# Cupin minibinder: edits and predicted interface

The target was a cupin from Lachnospiraceae; the sequence used may be one domain of the protein.

Target sequence: MKKYSWDGKKGFGVFEESGQWRIAHHVYEETVNGMAAAGTWGIHRDSDEVFVLIRGSAALAVKGAEEDGRMSVFQLEKKQIYMVEAGEPHILILKEDTEVLVIENRNMDNSVKFAAQPEEKEKIETFMKGDIVA

Starting minibinder, 66 residues: ETEEERILRELPFPVRFAQLLLQVLDEAEERGLAADDPDFTAEQRFAFLAEARERADKLRAREAAQ

Predicted complex (target, then binder):
């Protein structure tokens, strides 16, 4: 039996590693995982990343692997499993009072970030204002 | 082995763990303990995650014994 410690820290935190995988969470913090932080695409080249909405409201933006690839924004729904594949550009955006579980490879060192275009950020902002339900 | 069993065996671990977590959350909801309740405590979150991990460990142990 293993016991976890949940310290209530906001932002991103890893709390368990199991073999080659780690279990982490995002707790809303505007400058880490809120709309203020939604200007940078992330790519994990060596790992899929799974998201599960625990509480609140969050969105996931994804696009094609090319920098000018087509973009989609999805609201995370409860009781659904979302997997971003290795090499897939993505941005996770949380609203207030939101908690998202993350399962990914324990080694995330082969990761790249690049700036979102202004129109891409505008699409995310519009989506967060109009389509997301608490 | 059925096609369904083969597909489940081939799912990546993070997806299988997420499925086990969703099962734990469904069972808690049936008992009136909702993870998305605004009054949901840190101890309740810990208990659900710990249960899901325990189920995942049992599953990994069975697969390793094959």
């Amino acid at each position: 039996m293993k016991k976890y410690s949940w310290d209530g820290k906001k932002g991103f935190g890893v709390f368990e590693e199991s073999g080659q995988w780690r279990i982490a969470h995002h707790v809303y913090e505007e400058t880490v995982n809120g709309m203020a932080a939604a200007g940078t695409w992330g790519i994990h080249r060596d790992s899929d990343e799974v998201f599960v909405l625990i509480r609140g409201s969050a969105a996931l933006a994804v696009k094609g692997a090319e920098e000018d690839g087509r973009m989609s924004v999805f609201q995370l729904e409860k009781k659904q499993i979302y997997m971003v594949e290795a090499g897939e550009p993505h941005i996770l955006i949380l609203k207030e009072d939101t908690e998202v579980l993350v399962i990914e490879n324990r080694n995330m060192d082969n990761s790249v970030k690049f700036a979102a275009q202004p129109e891409e950020k505008e699409k995310i902002e519009t989506f967060m204002k109009g389509d997301i339900v608490a | 082995e059925t096609e369904e069993e083969r597909i489940l065996r081939e799912l990546p671990f993070p997806v299988r763990f997420a499925q086990l977590l969703l099962q734990v959350l469904d069972e808690a909801e049936e008992r009136g303990l909702a993870a998305d309740d605004p009054d949901f405590t840190a101890e309740q979150r810990f208990a659900f995650l710990a249960e899901a991990r325990e189920r995942a460990d049992k599953l990994r142990a069975r697969e390793a014994a094959q």

No laboratory measurements were used: every structure and every binding outcome below is a computational prediction.

## 1. F13A and D36Y

The first candidate carried two edits, F13A in helix 2 and D36Y in a loop, and its predicted binding was unchanged. In the parent, the binder's Phe13 lay against the target's Trp21, and Ala13 was too small to do more than brush it. The binder's Asp36 had touched the target's Arg55 and formed a salt bridge with its Lys78; Tyr36 rested on the target's Lys79 instead. The binder's Gln19 also lost its contact with the target's Ile81. The new tyrosine contact may have offset some of these losses, but the pair was not separated. The parent stayed as it was.

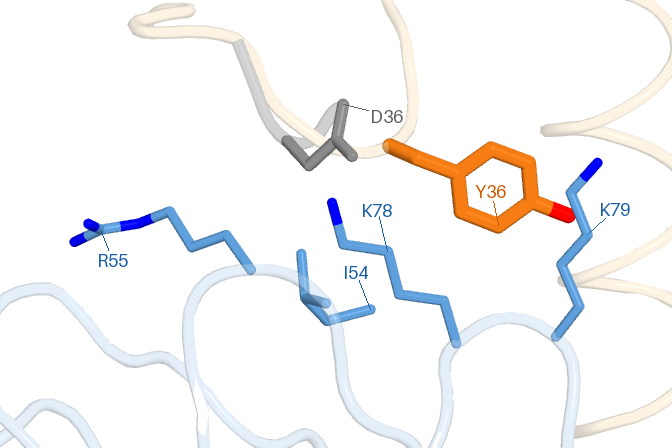
Close-up of D36Y, with the old side chain in gray, the new one in orange and the target's Ile54, Arg55, Lys78 and Lys79 in blue. Each close-up shows one of several predicted models, with close polar atoms joined by dashes; a bond that most other predictions lack is treated as absent in the text.

## 2. L49E

This candidate had a single edit in helix 3, L49E, and predicted binding was reduced. The binder's Leu49 had sat among three nonpolar target side chains, Trp6, Phe15 and Leu101. The model could not place the edited complex reliably, so the surroundings of Glu49 are unknown. The likely reason is charge: a carboxylate gains little from greasy neighbors and pays a cost for leaving water. Leu49 was kept.

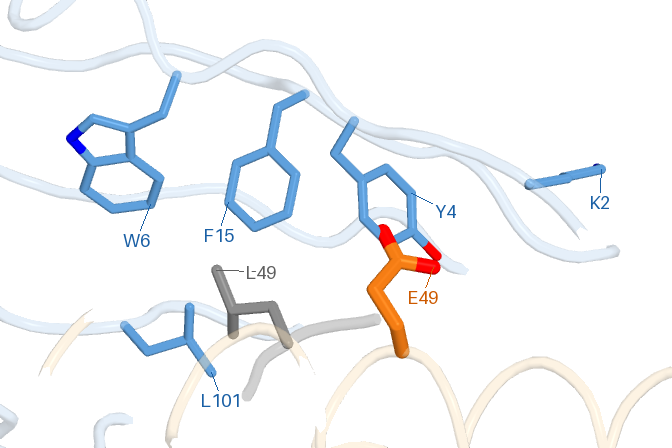
Close-up of L49E, laid onto the earlier design's pose, with the target's Trp6, Phe15 and Leu101 among the residues drawn.

## 3. A18G and R53M

Two edits were made together, A18G in helix 2 and R53M in helix 3. Predicted binding was reduced. In the parent, the binder's Ala18 touched the target's Ile81, while Arg53 lay along the target's Glu16 with the like-charged Lys2 nearby. No trustworthy arrangement came back for the edited complex. Methionine is uncharged and could not have answered Glu16 as arginine can, which may have contributed, but the two edits cannot be told apart here. Neither was carried forward.

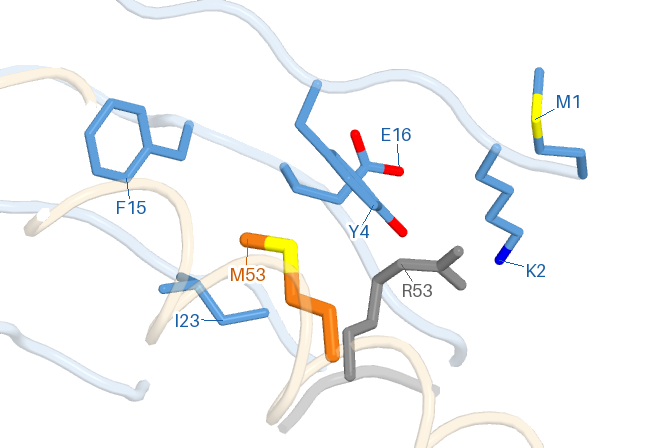
Close-up of R53M, with the target's Lys2, Glu16 and Ile23 among the residues drawn.

## 4. F13Y, Q19P, F46A and L49E

This candidate combined F13Y and Q19P in helix 2 with F46A and L49E in helix 3, and its predicted binding was reduced. The binder's Phe13 had rested on the target's Trp21, Gln19 on Ile81, Phe46 on Tyr4, and Leu49 on Trp6, Phe15 and Leu101. The replacement contacts could not be read, because the predicted complex was unreliable. L49E had already lowered predicted binding alone, so its misplaced charge probably contributed again; the shares of the other three remain unknown. The parent was unchanged.

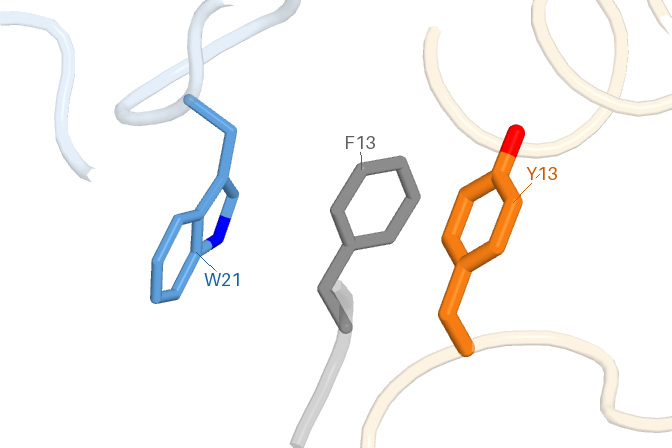
Close-up of F13Y, laid onto the earlier design's pose, with the target's Trp21.

## 5. L21H

With the single helix 2 edit L21H, predicted binding was improved. The binder's Leu21 had only grazed the target's Ile54 and Leu101, whereas His21 settled firmly against Leu101. Nearby, the binder's Leu22 gained a contact with the target's Val52. There were costs too: the binder's Arg45 no longer lay against Glu99, though their salt bridge remained, and Leu49 lost Leu101. Histidine's flat ring may have suited this edge of the site better than leucine's branched chain. L21H became part of the parent.

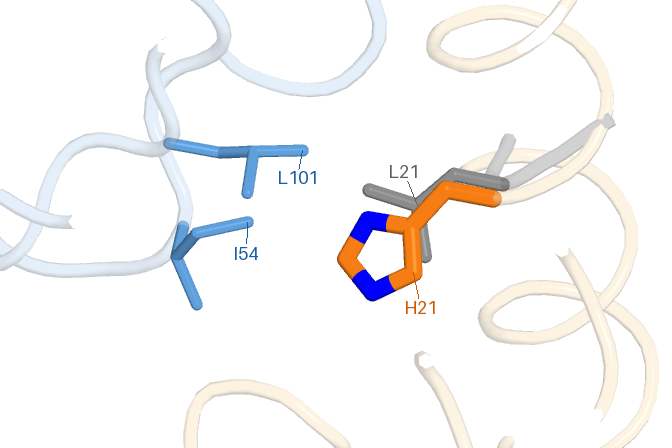
Close-up of L21H, with the target's Ile54 and Leu101.

## 6. L22V, A35N, A42I and R45Y

Four edits were tried together: L22V in helix 2, A35N in a loop, and A42I and R45Y in helix 3. Predicted binding was strongly reduced. The binder's Leu22 had covered the target's Val52, Lys79 and Ile81; Ala35 and Ala42 had sat at the fringes of Ile54 and Trp6. Arg45 had rested on Trp6 and paired with Glu99, despite the like charge of Arg55 nearby. The new contacts could not be modelled with confidence. Losing the positive charge opposite Glu99 is a plausible part of the damage, but no single edit can be blamed. All four were dropped.

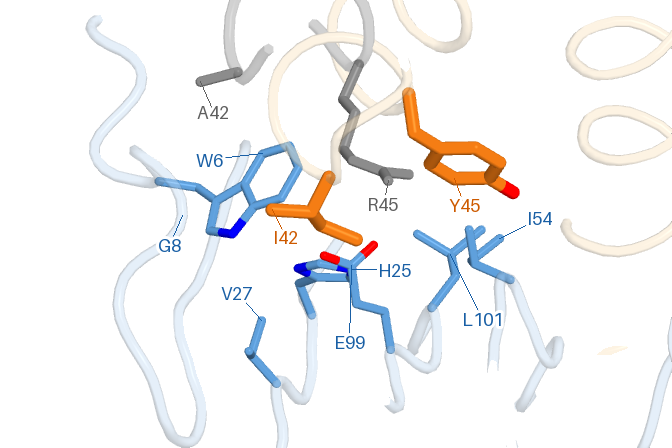
Close-up of R45Y and A42I, laid onto the earlier design's pose, with the target's Trp6, Ile54, Glu99 and Leu101 among the residues drawn.

## 7. R45K and F46D

The next candidate paired two neighboring helix 3 edits, R45K and F46D, and predicted binding was strongly reduced. The binder's Arg45 had contacted the target's Trp6 and formed a salt bridge with Glu99. Phe46 had sat against Tyr4, Trp6 and Phe15, a largely aromatic patch. The edited complex gave no dependable contacts. Since lysine keeps the positive charge, the small, charged Asp46 looks the likelier culprit, although the pair was not split. Arg45 and Phe46 both stayed.

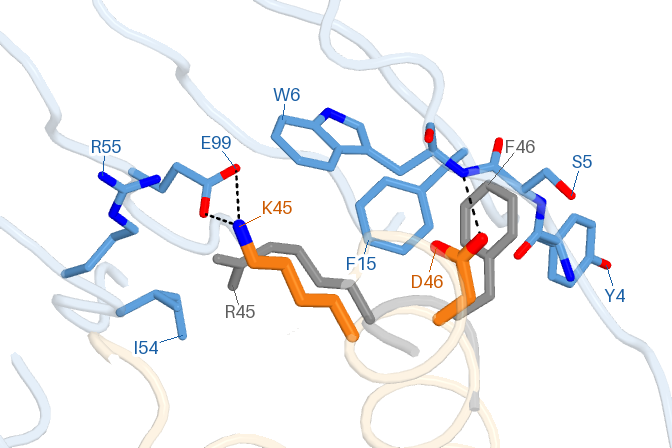
Close-up of F46D and R45K, with the target's Tyr4, Trp6, Phe15 and Glu99 among the residues drawn.

## 8. R53F

R53F, a lone edit in helix 3, left predicted binding reduced. The binder's Arg53 had formed a salt bridge with the target's Glu16 and a hydrogen bond with Ser18. Phe53 lay against Glu16 and Ile23 instead. Other contacts shifted in its favor: the binder's Phe13 reached Ile23, Phe17 reached Leu101, and Arg60 formed a hydrogen bond with Ser18, while Arg45 lost Trp6. These gains did not compensate, perhaps because an uncharged ring cannot pair with Glu16. Arg53 was retained.

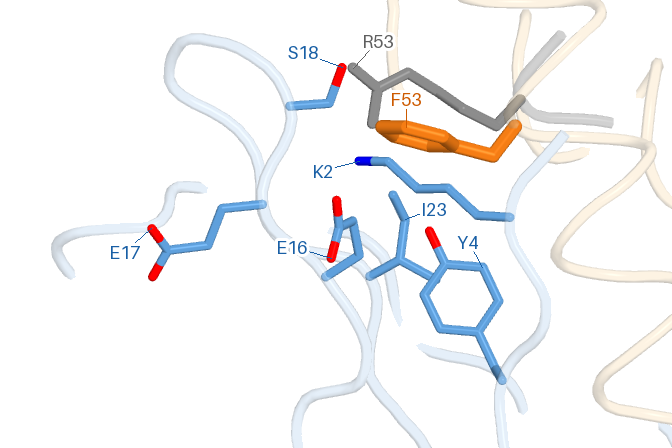
Close-up of R53F, with the target's Glu16, Ser18 and Ile23 among the residues drawn.

## 9. D36L, P38A and F46H

This candidate joined two loop edits, D36L and P38A, to F46H in helix 3; predicted binding was strongly reduced. The binder's Asp36 had held a salt bridge with the target's Lys78 and touched Arg55, which Pro38 only skirted. Phe46 had covered Tyr4, Trp6 and Phe15. Where the new side chains would sit was not predicted reliably. Leucine could not replace the charge facing Lys78, and that may have hurt, but F46H altered a larger contact at the same time. None of the three was kept.

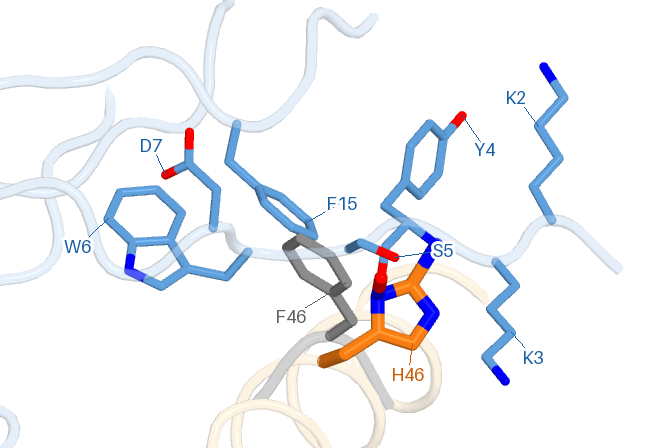
Close-up of F46H, with the target's Tyr4, Trp6 and Phe15 among the residues drawn.

## 10. A18G

A18G returned here as the only edit, and predicted binding was strongly reduced. The binder's Ala18, in helix 2, had rested on the target's Ile81. The model offered no dependable structure for the glycine version. Glycine has no side chain to set against Ile81, which probably explains at least part of the loss. The size of the effect was striking for the removal of one methyl group. Ala18 stayed in the parent.

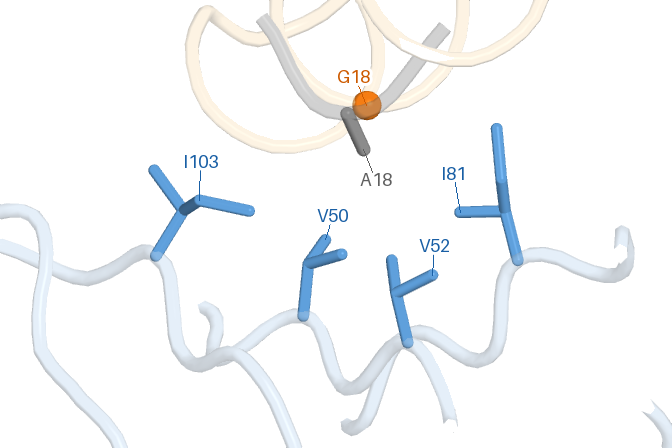
Close-up of A18G, with the target's Val50, Val52, Ile81 and Ile103.

## 11. D37S, A50V and K58R

Three edits came together, D37S in a loop and A50V and K58R in helix 3, and predicted binding was improved. The binder's Ala50 had scarcely met the target's Tyr4; Val50 lay against both Tyr4 and Phe15. Asp37 had been at the margin of Arg55, and Ser37 made no lasting contact. Residue 58 touched nothing on the target before or after. The binder's Phe13 also gained Ile23, Phe17 gained Leu101 and His21 gained Ile54, while Asp36 lost its salt bridge with Lys78. Valine's larger nonpolar surface is a reasonable partial explanation, but it was not isolated. All three edits entered the parent.

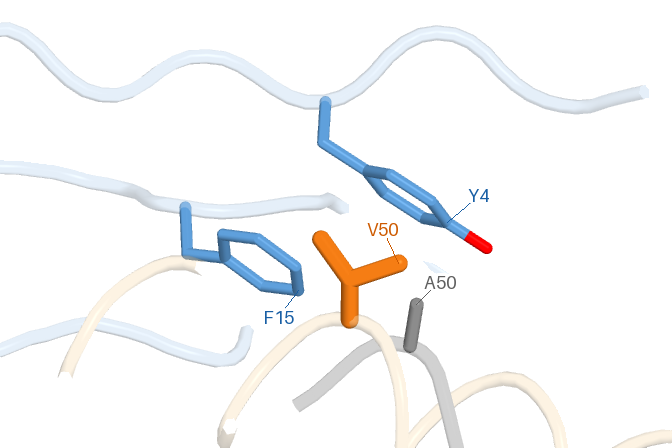
Close-up of A50V, with the target's Tyr4 and Phe15.

## 12. L49I

L49I, a single edit in helix 3, gave strongly reduced predicted binding. The binder's Leu49 had touched the target's Phe15, and Ile49 touched both Phe15 and Leu101. Elsewhere, the binder's Phe13 and Arg53 gained Ser18, but Phe13 lost Ile23, Phe40 lost Arg55 and Val50 lost Phe15. These modest exchanges do not account for so large a drop. Leucine remained at position 49.

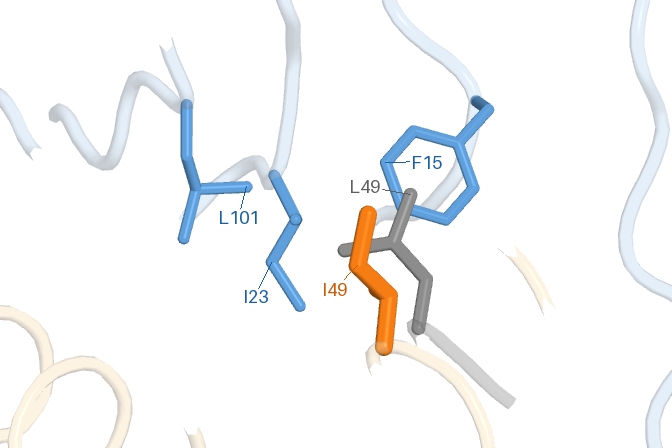
Close-up of L49I, with the target's Phe15, Ile23 and Leu101.

## 13. R60E and R62E

Two charge reversals near the end of helix 3, R60E and R62E, left predicted binding improved. Neither arginine had a steady contact with the target in the parent, and neither glutamate gained one. The contacts therefore do not explain the result, and the two edits were not tested apart. Both were carried forward.

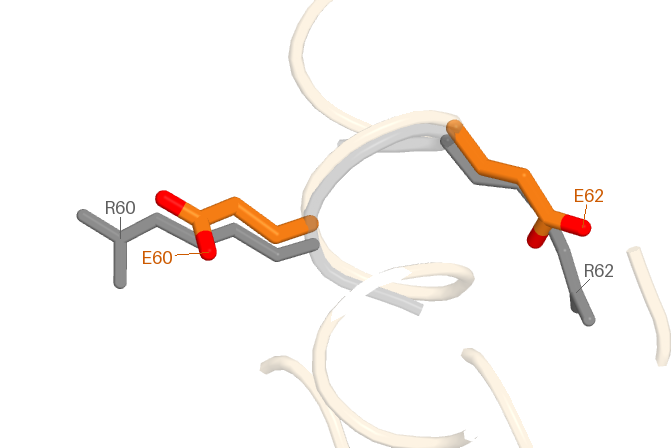
Close-up of R60E and R62E, with no target residue close enough to be drawn.

## 14. F40I, A47Q, L49I and E51A

This candidate combined the loop edit F40I with A47Q, L49I and E51A in helix 3, and predicted binding was improved. The binder's Phe40 had lain on the target's Ile54 and Arg55; Ile40 made no steady contact. Gln47 gained a side-chain hydrogen bond to the backbone of Tyr4. Ile49 gave up Trp6 but touched Phe15, Ile54 and Leu101, while residue 51 remained clear of the target.

Around them, the binder's Phe13 gained Ser18, Asp36 regained its salt bridge with Lys78, and Glu43 formed a hydrogen bond with Ser5; Asp57 lost its salt bridge with Lys2. Gln47's polar side chain may have helped by satisfying exposed backbone, though the credit belongs to the set. L49I had failed alone in an earlier parent, so its effect seemed to depend on context. The four edits joined the parent.

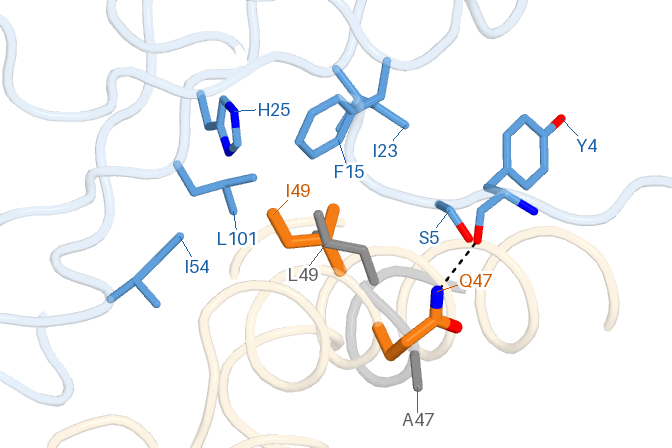
Close-up of L49I and A47Q, with the target's Tyr4, Phe15, Ile54 and Leu101 among the residues drawn.

## 15. E43A and E60Q

With the helix 3 edits E43A and E60Q, predicted binding was reduced. The binder's Glu43 had lain against the target's Ser5, with hydrogen bonds to Ser5 and to the backbone of Trp6. Ala43 kept none of this. Glu60 had only approached Ser18, and Gln60 had no steady contact. Alanine cannot form side-chain hydrogen bonds, so E43A is the more likely cause, though not a proven one. Both glutamates stayed.

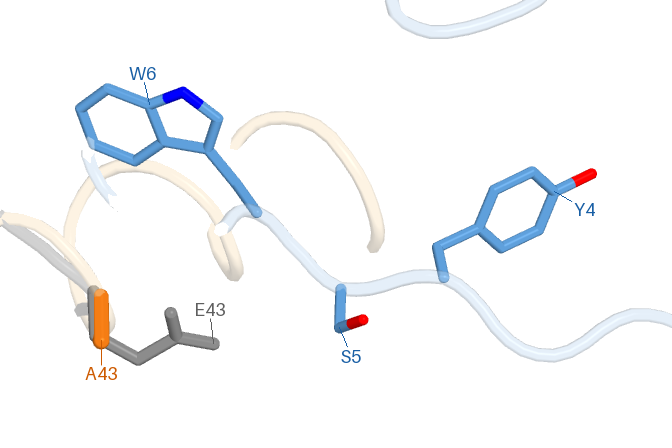
Close-up of E43A, with the target's Tyr4, Ser5 and Trp6.

## 16. F17Y, A18F, E43R and Q47E

Two helix 2 edits, F17Y and A18F, were joined to E43R and Q47E in helix 3, and predicted binding was strongly reduced. The binder's Phe17 had covered the target's Ile23, Leu101 and Ile103, and Ala18 had touched Ile81. Glu43 had bonded to Ser5 and the Trp6 backbone, and Gln47 to the Tyr4 backbone. The model did not settle on a believable complex. Phenylalanine is far bulkier than alanine and may not have fitted at position 18, but three other contacts were changed as well. The parent was left alone.

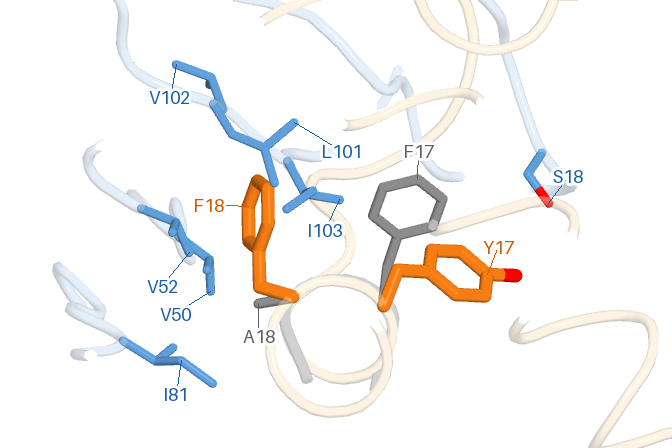
Close-up of A18F and F17Y, laid onto the earlier design's pose, with the target's Ile81, Leu101 and Ile103 among the residues drawn.

## 17. V15H, A18L, F46V and E60N

This candidate carried V15H and A18L in helix 2, and F46V and E60N in helix 3. Predicted binding was strongly reduced. The binder's Val15 had been marginal to the target's Val50 and Ile81, Ala18 had met Ile81, and Glu60 had approached Ser18. Phe46 had the broadest contact, spanning Tyr4, Ser5, Trp6, Phe15 and His25. No new contacts could be assigned with confidence. Valine is nonpolar but smaller than phenylalanine and lacks its ring, so it probably covered less of that patch; the other edits may also have mattered. None was retained.

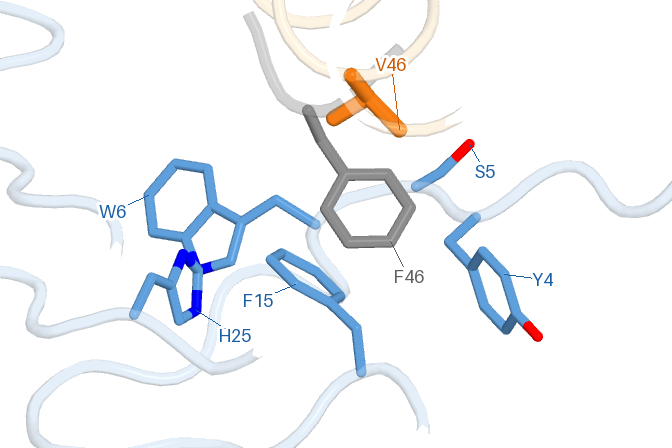
Close-up of F46V, with the target's Tyr4, Ser5, Trp6, Phe15 and His25.

## 18. A35S and A42S

A loop edit, A35S, was paired with A42S in helix 3, and predicted binding was reduced. Ser35 gained a side-chain hydrogen bond to the backbone of the target's Ile54, where Ala35 had been only peripheral. Ser42 still lay against Trp6, as Ala42 had. The binder's Glu43, however, lost its packing against Ser5. Serine's polarity may have suited the face of Trp6 less well than alanine's methyl group, but the pair was not divided. Both alanines were kept.

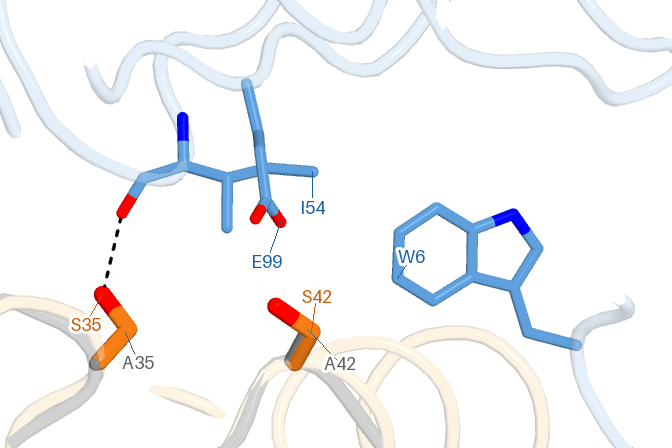
Close-up of A42S and A35S, with the target's Trp6, Ile54 and Glu99.

## 19. P14S

P14S, a single edit in helix 2, left predicted binding reduced. Ser14 touched the same target residues as Pro14 had: Trp21, Val50 and Ile103. The recorded losses lay elsewhere, where the binder's Glu43 gave up its contact with Ser5 and its hydrogen bonds to Ser5 and the Trp6 backbone. Serine's smaller, more polar side chain may also have been a poorer match for this nonpolar trio. Pro14 stayed.

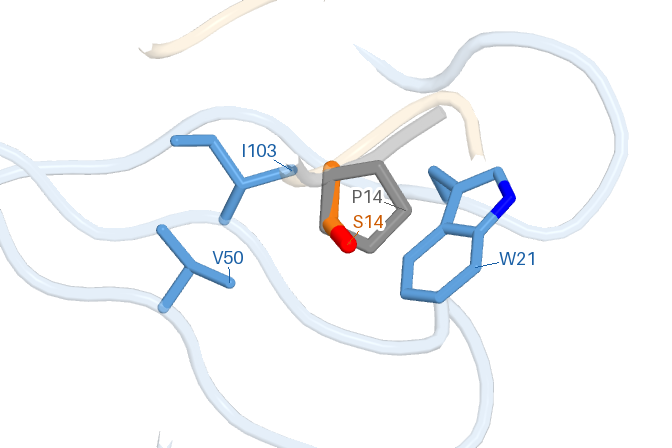
Close-up of P14S, with the target's Trp21, Val50 and Ile103.

## The best design

The best design was the parent established by F40I, A47Q, L49I and E51A, which also carried L21H, D37S, A50V, K58R, R60E and R62E. Its predicted binding was strongly improved over the starting design, and its interface was modelled with confidence.

Best minibinder: ETEEERILRELPFPVRFAQLHLQVLDEAEERGLAADSPDITAEQRFQFIVAARERADRLEAEEAAQ

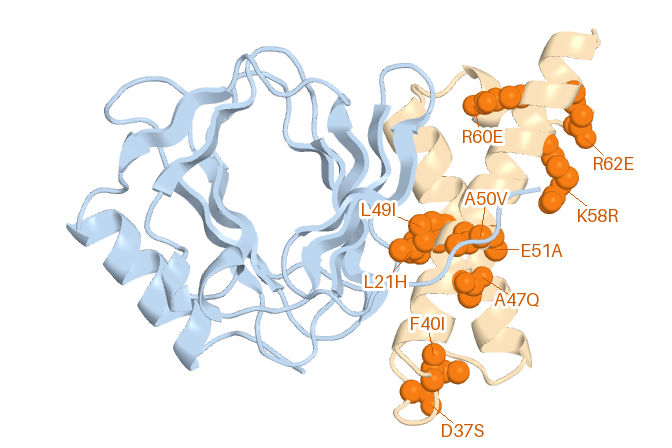
The whole final complex, with the target in pale blue, the binder in pale orange and the side chains that differ from the start as orange spheres.

## What this target wants from a binder

The predictions favored a nonpolar core framed by well-placed charges. In helix 2, Phe13, Pro14 and Phe17 covered the target's Trp21, Ile23, Val50, Leu101 and Ile103. Pro14 had the clearest support, from a single edit; Phe13 seemed more tolerant, since F13A alongside D36Y changed nothing. Position 18, facing Ile81, favored alanine: glycine failed alone, and larger side chains failed in mixed sets. His21 was favored beside Ile54 and Leu101.

In helix 3, position 46 favored a large aromatic side chain against Tyr4, Trp6 and Phe15. Alanine, aspartate, histidine and valine all appeared in losing candidates, though never alone. Position 49 favored a nonpolar residue and disfavored glutamate; the choice between leucine and isoleucine depended on the rest of the design. Val50 beside Tyr4 belonged to a successful set.

Charge and hydrogen bonding mattered around that core. Arg53 was favored opposite Glu16, and Arg45 probably opposite Glu99. Glu43 and Gln47 appeared useful near Ser5 and the backbone of Trp6 and Tyr4. Asp26 and Glu29 paired with Lys79 throughout but were never edited, so their value was untested. Asp36 could pair with Lys78, yet one improved parent lacked that bridge.

The predictions advised against placing charge in the nonpolar core, trimming Ala18, or removing Arg53's charge. They also cautioned against judging by contact alone: L49I failed once despite keeping its main contact, and R60E with R62E helped without touching the target.